The target was a B3/B4 tRNA-binding domain-containing protein from Actinomycetes, possibly just one domain of it. Its site consisted mostly of loops, with a phenylalanine and a few aliphatic side chains among several arginines. All the structures and binding effects described here were predicted, and none was measured.

Target sequence: MTAHPPASHLKLVVAPDVRELGLHHVRAWTLSCDASPLDPALDPAGAAELLNRFPRDDSAPGYRRLLAALGHPQTTPAGERLRDLVAARPWRGHGGVIDAVTVASVAIGGGIGLHDLTRATDATTILVRRSPGGERIVPAFSTRSRPIPRGDLTYGAQGPGGTFEPLAWLGRRDTDSAGHQVSAQSRTVCVIALGHPGDDPRHTESVITIVESVLGHLGIRMEITEIPG

Starting minibinder, 79 residues: IEELFELFDAAVAVFKEGDDFDLFYELVAEFYYGSNRLIANDPGLSKENIKSLKERKEIFQQNFSDFEEMLEKQEDENQ

Folding the sequences together gives this model.
């Protein structure tokens, strides 16, 4: 028995107002390990090989439609921005599972969530919803909480008492919770792929296949379990 | 280690320009994860260098909150 929540206890709940955005293929997984999920980092030669292995899909219109439906038509989708950054700069690996998610994000052209759940032992649900207002998140690399506006897209860990702890906020910008940043001490992480309106089910399904391939290339063993819907 | 200090300086320069949040975020992430990996994996790293890397991480945490607020004000004013 581990101190981490077993994968069989989590469920993925996508609220009706998110399904109304056309997000019909949301997928999420837990990845568990006995050692740092960040060692080793993907080097430039490996990145070049893996990025070329997975054909880029033309997802930008779908992600732009999602942002417009959320009230943020001026926001450039995270996947487009990531593709531009990867193309413009020499590859510098962040470490293990982070690099795996980056390769997957470039391939699908969309943002993919990666969050530490090692200390979220009471969580029973990953809930994807439009914010009712009144929630707060401390952004990654920051110390100051920010309010999540009503209507912006958020997802988080929810416990039996209904307490919702945001993992991410998608509004004017994509924001991950500082309290759930993956580290060398992480032992259970969540990968979540929201997809976009009109996507094929394989769009989000491919995320974990790519992550597995990168982890295999790095020799990083993680037990992967899908969070059932 | 010299590459990490150069990354820090680059992130500061992007911060001072105040117009490219995505690049700033990426440089901060590169510094954060690179410094953590160096501290964990280089037994020859001096205590002074470890302290310097940690101090720079704290500077980013402070400046990142201020940077987000500045961008939000600019975006609101440009509506």
């Amino acid at each position: 028995m581990t101190a981490h929540p077993p994968a069989s206890h989590l469920k993925l709940v996508v609220a009706p107002d998110v399904r109304e955005l056309g997000l019909h293929h949301v997928r999420a997984w837990t990845l568990s390990c006995d050692a740092s999920p960040l060692d080793p980092a993907l080097d430039p030669a490996g990145a070049a090989e893996l990025l070329n292995r997975f054909p880029r899909d033309d997802s930008a219109p779908g992600y732009r439609r999602l942002l417009a439906a959320l009230g943020h038509p001026q926001t450039t989708p995270a996947g487009e921005r990531l593709r531009d950054l990867v193309a413009a700069r020499p590859w510098r690996g962040h470490g293990g599972v982070i690099d795996a998610v980056t390769v997957a994000s470039v391939a699908i052209g969309g943002g993919i969530g990666l969050h530490d759940l090692t200390r979220a032992t009471d969580a029973t649900t990953i809930l994807v919803r439009r914010s009712p207002g009144g929630e707060r998140i401390v952004p990654a690399f920051s110390t100051r909480s920010r309010p999540i506006p009503r209507g912006d897209l958020t997802y988080g860990a929810q416990g039996p008492g209904g307490t919702f702890e945001p993992l991410a906020w998608l509004g004017r910008r994509d924001t991950d919770s500082a309290g759930h940043q993956v580290s060398a001490q992480s032992r259970t992480v969540c990968v979540i792929a929201l997809g976009h309106p009109g996507d094929d089910p394989r769009h989000t399904e491919s995320v974990i296949t790519i992550v597995e391939s990168v982890l295999g290339h790095l020799g990083i063993r993680m037990e992967i379990t899908e969070i059932p819907g | 280690i010299e590459e990490l200090f150069e990354l820090f300086d680059a992130a500061v320069a992007v911060f001072k320009e105040g117009d490219d949040f995505d690049l700033f975020y990426e440089l901060v992430a590169e510094f954060y994860y690179g410094s953590n990996r160096l501290i964990a994996n280089d037994p020859g790293l001096s205590k002074e260098n470890i302290k310097s890397l940690k101090e720079r991480k704290e500077i980013f945490q402070q400046n990142f909150s201020d940077f987000e607020e500045m961008l939000e004000k600019q975006e609101d004013e440009n509506q």

The binder met the site mainly through helices 2 and 3. Its Tyr25, Val28, Ala29, Tyr32 and Phe64 gathered around target Phe141, while its acidic side chains paired with the arginines. Each step was made on, and compared with, the parent sequence, meaning the best design up to that point.

The first step was A29W, which I'd call a loser for predicted binding. Ala29, on helix 2, had rested against target Phe141, and with tryptophan there the complex could not be modelled reliably. Probably a space that suited a methyl group had no room for an indole.

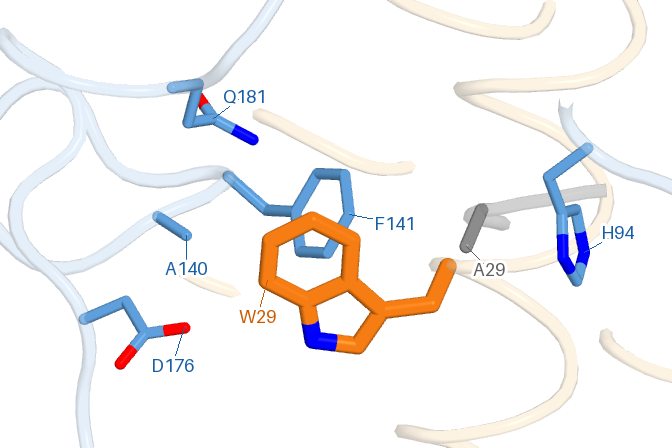
A29W with target His94, Ala140, Phe141 and Gln181, the old side chain in gray, the new one in orange and target residues in blue. These views use one predicted model apiece and draw its polar contacts as dashes; only those that persist from model to model count as bonds in the text.

Carrying Y32Q+R37M, the binder was predicted to bind far worse than the parent sequence. On helix 2, Tyr32 had lain against target Phe141, and Arg37 had hydrogen-bonded to the backbone of target Gly93 and His94. No convincing complex emerged. Losing either the aromatic ring or the arginine's hydrogen-bond donors could have been responsible.

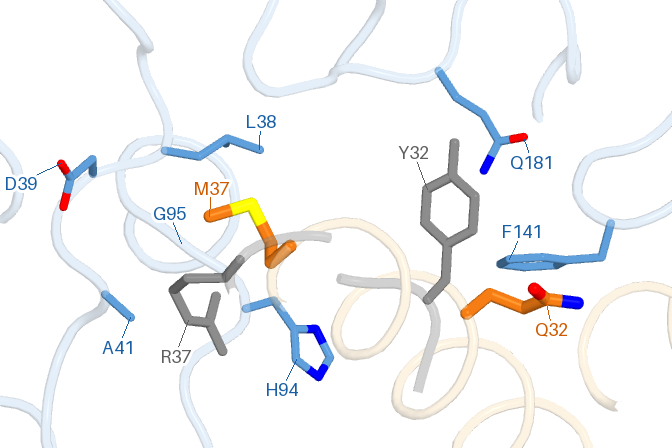
Y32Q+R37M with target Leu38, Asp39, His94, Phe141 and Gln181.

The E68L substitution boosted predicted affinity and was carried forward. On helix 3, the leucine touched target Pro139, as the glutamate had, and I suspect a hydrocarbon side chain suited the nonpolar proline ring better than a charged one. Elsewhere, binder Tyr33 reached target Phe141, while binder Glu3 lost its salt bridge to target Arg92 and binder Ser65 its hydrogen bond to target Ser142.

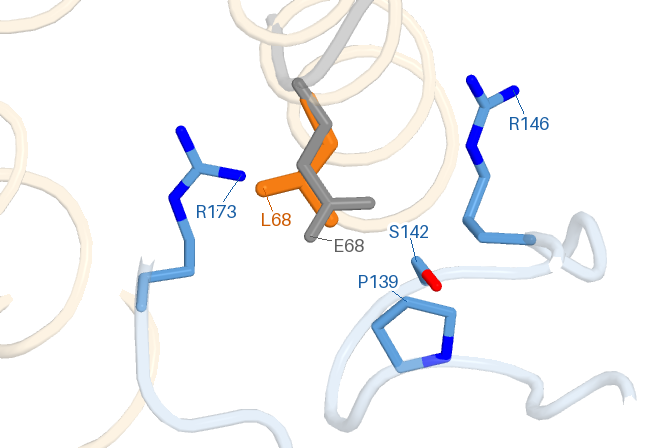
E68L with target Pro139, Ser142, Arg146 and Arg173.

With F60V+D66W, the modelled interaction lost a great deal of strength against the parent sequence. Both sat on helix 3, where Phe60 had only grazed target Phe141 and Asp66 had paired with target Arg144. The variant could not be placed with confidence. Tryptophan removed that charge, and a small, branched valine may have undermined the helix or its packing, but I couldn't separate the two.

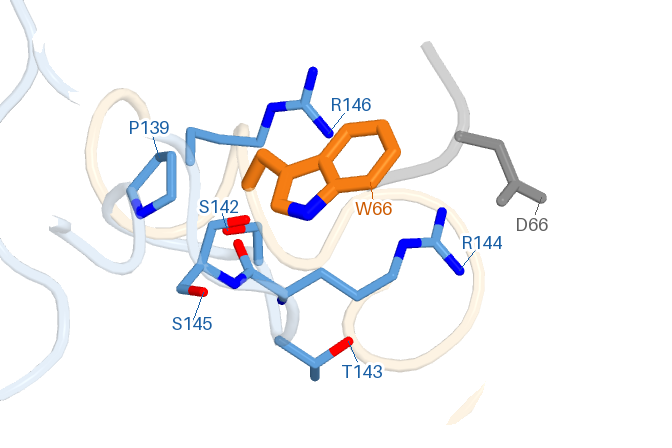
D66W, overlaid on the parent's pose, with target Ser142, Thr143, Arg144 and Arg146.

L7I+E72D made no real difference to predicted complex formation, so the parent sequence stayed. Ile7, on helix 1, leaned on target Arg92, which the leucine had merely brushed. Asp72, on helix 3, kept the salt bridge to target Arg146 but packed less against it, and added another to target Arg173. The new contacts brought no evident net benefit.

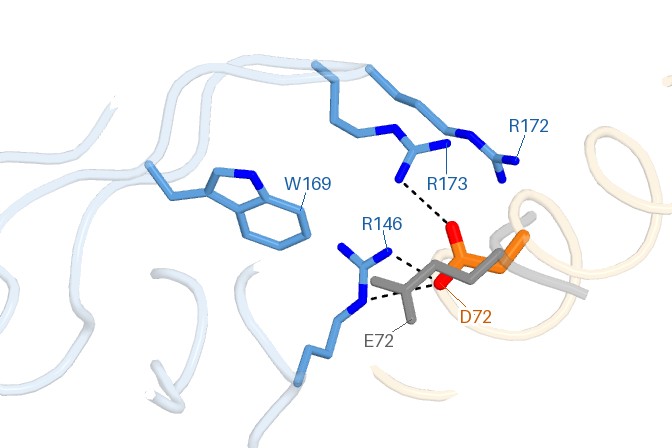
E72D with target Arg146, Trp169, Arg172 and Arg173.

Honestly, the E26Y mutant looked like a wash in the prediction. Glu26, on helix 2, had touched target Leu85 and hydrogen-bonded to target His94. Tyrosine gave up that bond and spread across target Leu82, Leu85 and Arg89, while binder Asp20 picked up target Arg81. The added contacts may have roughly repaid what was lost.

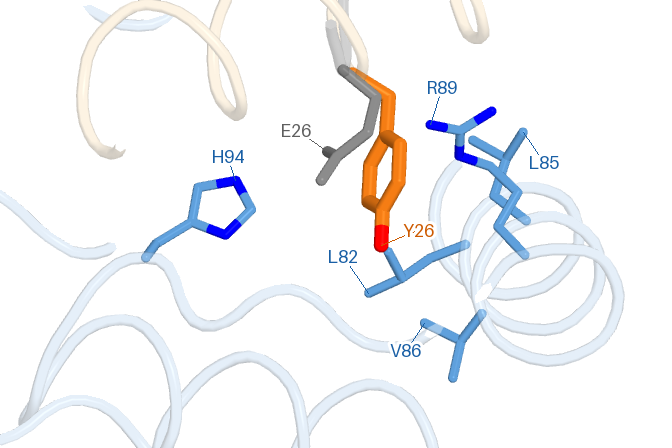
E26Y with target Leu82, Leu85, Arg89 and His94.

I'd call F64M a winner for predicted binding, by a wide margin, and it joined the parent sequence. Methionine on helix 3 contacted target Phe141 and Ser142, just as phenylalanine had, so the partners alone didn't explain the gain. Perhaps the flexible chain let the helix settle better against the loop. In keeping with that, binder Gln61 now reached target Ser142, and binder Ser65 hydrogen-bonded to the backbone of target Arg144.

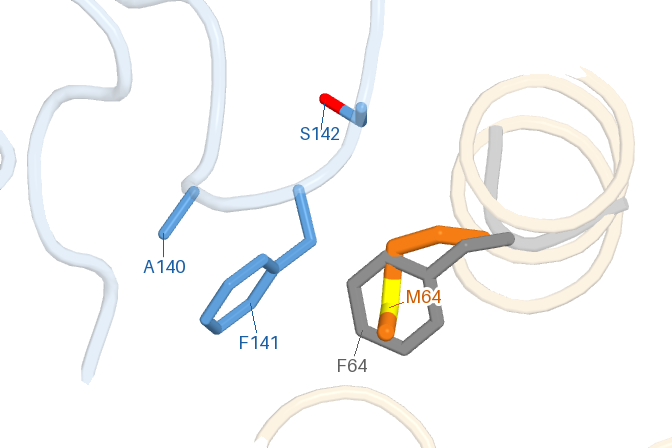
F64M with target Ala140, Phe141 and Ser142.

Carrying E26L, the binder was expected to bind like the parent sequence. Leucine exchanged the hydrogen bond to target His94 for packing against Leu85 and Arg89 of the target. As with tyrosine, nonpolar contact seemed an adequate replacement for the polar one, but nothing more.

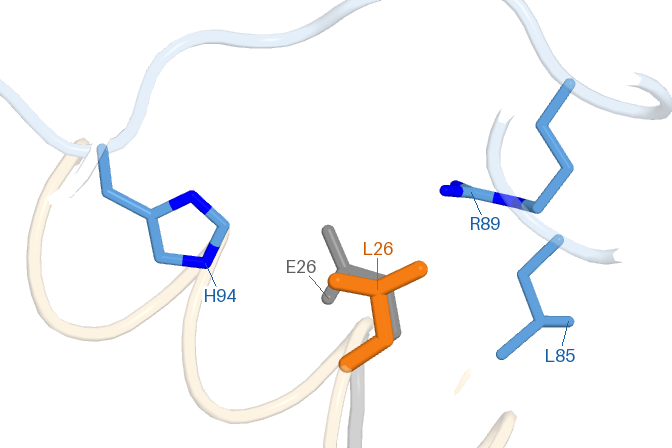
E26L with target Leu85, Arg89 and His94.

The E69D substitution left computed affinity about where it was. The shorter acid on helix 3 held on to target Arg144 and also paired with target Arg146, but binder Gln61 slipped away from target Phe141 and Ser142. With the charge preserved, these rearrangements may simply have cancelled.

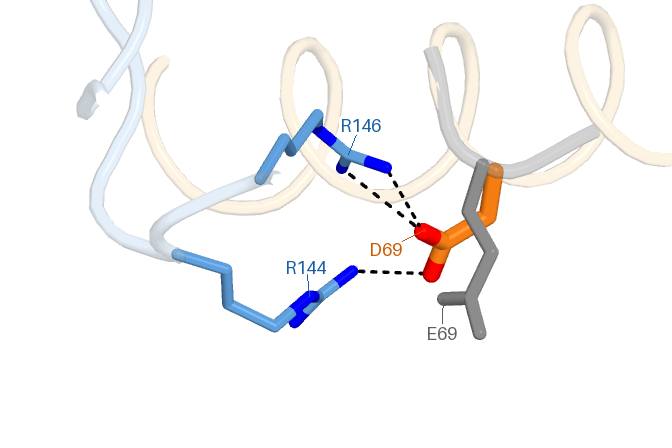
E69D with target Arg144 and Arg146.

With K57Y+F60L, the modelled interaction gained strength over the parent sequence, and both substitutions were kept. Lys57, on helix 3, had made no lasting contact, whereas tyrosine lay against target Phe141 and hydrogen-bonded to target Gln181. Binder Leu60 stayed at the fringe of Phe141, and binder Tyr32 gained contact with Gln181. A ring with a hydroxyl suits that mixed surface, making Tyr57 the tempting explanation, though neither change was tested alone.

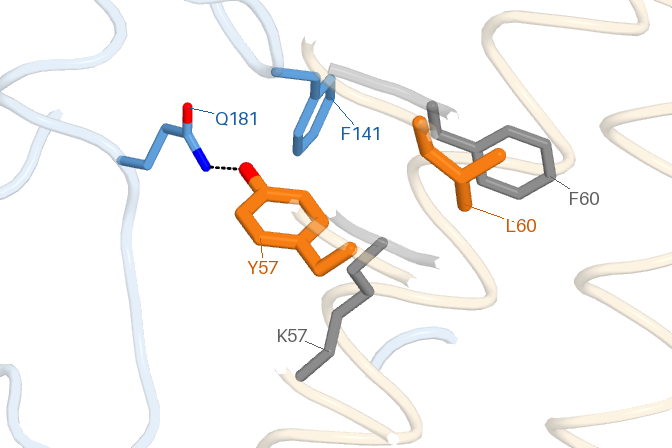
K57Y+F60L with target Phe141 and Gln181.

For N36E+S65D, the predicted effect on complex formation was negligible. Glu36, on helix 2, preserved the asparagine's contacts with target Ser183 and the Ala184 backbone but lost target Leu38. Asp65, on helix 3, added a salt bridge to target Arg144. Serine had already hydrogen-bonded well to that loop, so the new charge may only have covered the cost of shedding its water.

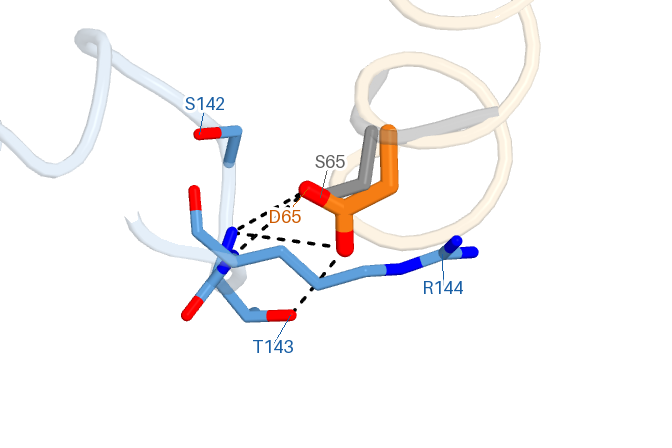
S65D with target Ser142, Thr143 and Arg144.

The Q61K mutant looked no better or worse in the model. On helix 3, lysine lay along target Phe141, Ser142 and Thr143, as glutamine had. That contact presumably relied on the methylene groups both residues offer more than on their different tips.

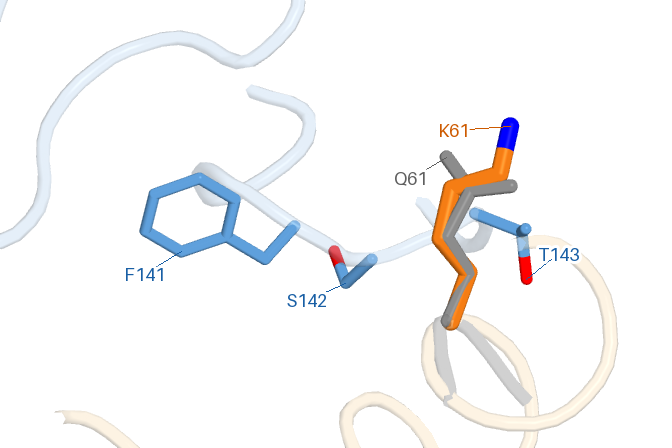
Q61K with target Phe141, Ser142 and Thr143.

I'd call F21Y+N36V neutral for predicted binding. Either ring at position 21, on helix 2, only skimmed target Arg173. Binder Val36 sat against target Ser183 and Ala184, without the asparagine's backbone hydrogen bond or its contact with target Leu38. That bond therefore seemed dispensable, at least in this pairing.

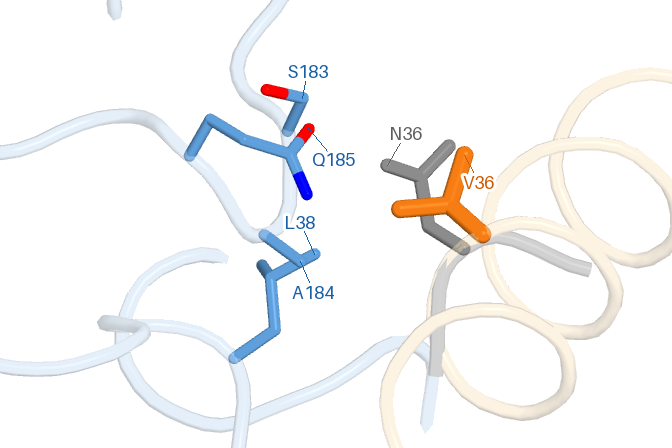
N36V with target Leu38, Ser183, Ala184 and Gln185.

Carrying E72S+D76W, the binder was predicted to bind about as well as the parent sequence. Near the end of helix 3, Ser72 replaced the salt bridge to target Arg146 with a hydrogen bond, while Trp76 lost the one to target Arg172 and found no stable partner. Those ion pairs were probably exposed enough to water to be worth little.

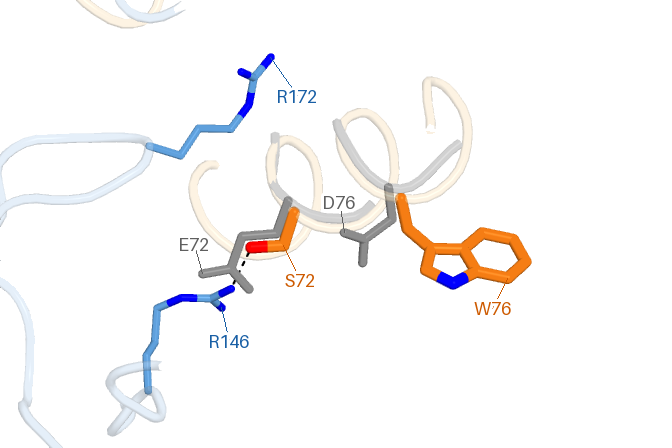
E72S+D76W with target Arg146 and Arg172.

The Q61K+E72D pair spared predicted affinity without raising it. Binder Lys61 again kept the glutamine's partners. Binder Asp72 bridged target Arg146 and Arg173 and made a backbone hydrogen bond to target Arg172, but extra polar links here apparently counted for little.

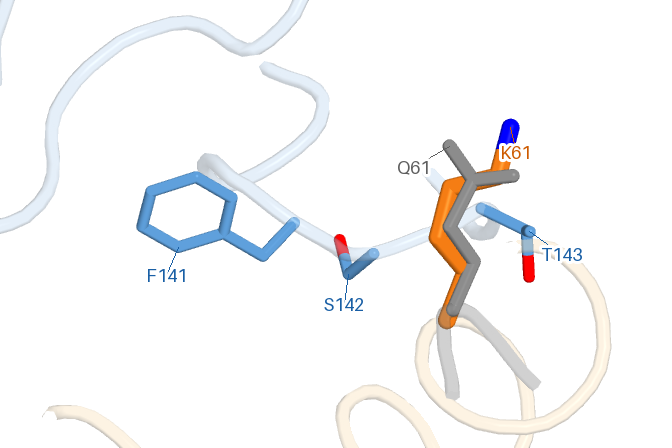
Q61K beside target Phe141, Ser142 and Thr143.

With Y32L, the modelled interaction was far weaker than that of the parent sequence. Binder Tyr32 had packed against target Phe141 and Gln181 and hydrogen-bonded to the backbone of target Val182. Leucine, with neither a flat ring nor a hydroxyl, gave no trustworthy complex. Hydrophobicity alone seemed insufficient, and losing this tyrosine could also account for the Y32Q+R37M result.

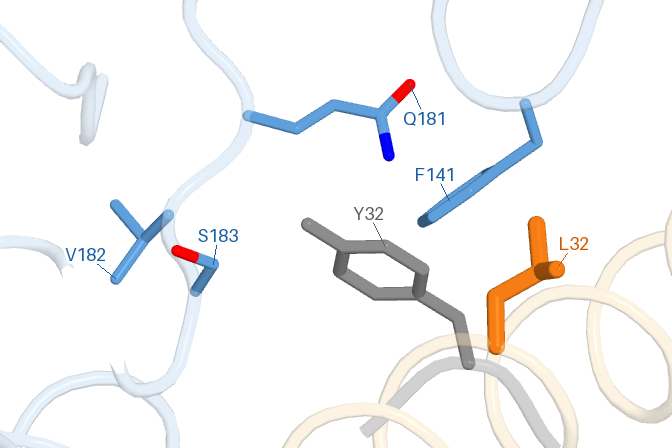
Y32L, overlaid on the parent's pose, with target Phe141, Gln181, Val182 and Ser183.

Q61K+D76Y brought neither gain nor loss in predicted complex formation. Binder Lys61 lay on the same loop as before, and binder Tyr76 surrendered the salt bridge to target Arg172 without settling anywhere else on the target. As with tryptophan, an aromatic ring at this end of the helix seemed to have nothing to grip.

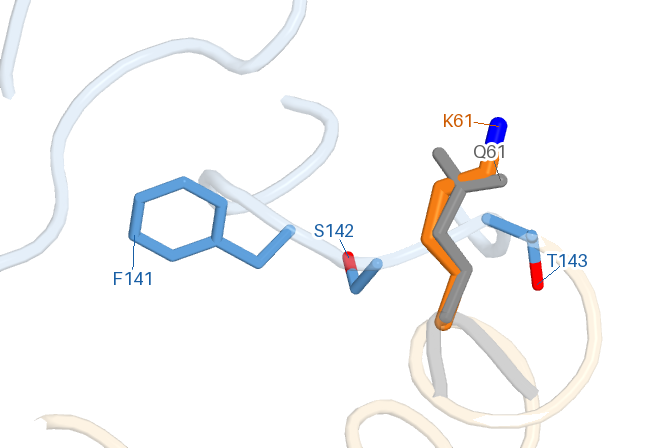
Q61K alongside target Phe141, Ser142 and Thr143.

On its own, the E72D mutant looked like a wash in the prediction. Where the glutamate had paired with target Arg146, aspartate also reached the target's Arg172 and Arg173. This agreed with the paired substitutions at this position: more salt bridges did not mean stronger predicted binding.

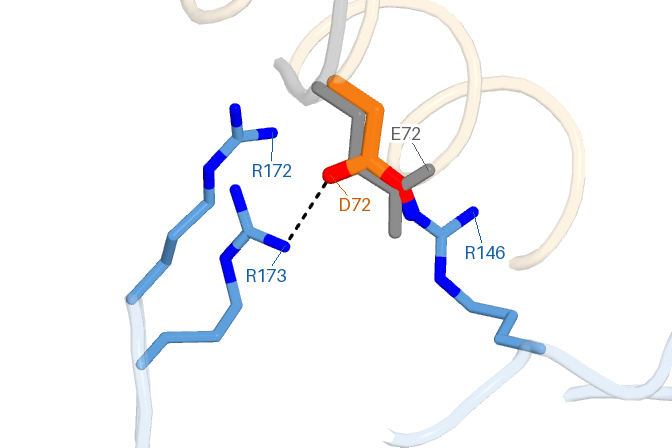
E72D with target Arg146, Arg172 and Arg173.

The best design overall carried K57Y+F60L+F64M+E68L, all on helix 3. It was predicted to bind far better than the starting design, and its interface was modelled with confidence.

Final sequence: IEELFELFDAAVAVFKEGDDFDLFYELVAEFYYGSNRLIANDPGLSKENIKSLKERYEILQQNMSDFLEMLEKQEDENQ

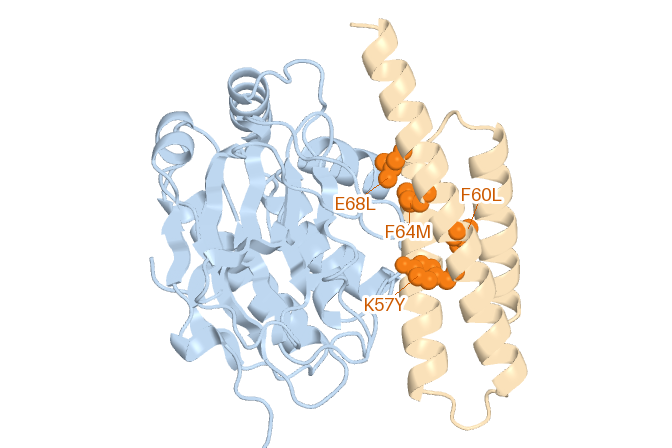
The whole final complex, with the target in pale blue, the binder in pale orange and the side chains that differ from the start as orange spheres.

Above all, the predictions favored a close fit around target Phe141. On binder helix 2, that meant a small residue at 29 and tyrosine at 32, accompanied by Tyr25, Val28 and Tyr33, which were never varied. On helix 3, they preferred methionine to phenylalanine at 64, leucine to glutamate at 68 beside target Pro139, and Tyr57 together with Leu60. Binder positions 26, 36, 61, 69, 72 and 76 tolerated the alternatives tried, and extra salt bridges to the target's arginines earned no clear reward. The things to avoid were bulk at 29 and loss of the tyrosine at 32. Less certainly, since these changes were only tried in pairs, the predictions also argued against valine at 60 and against giving up the binder's Arg37 or Asp66.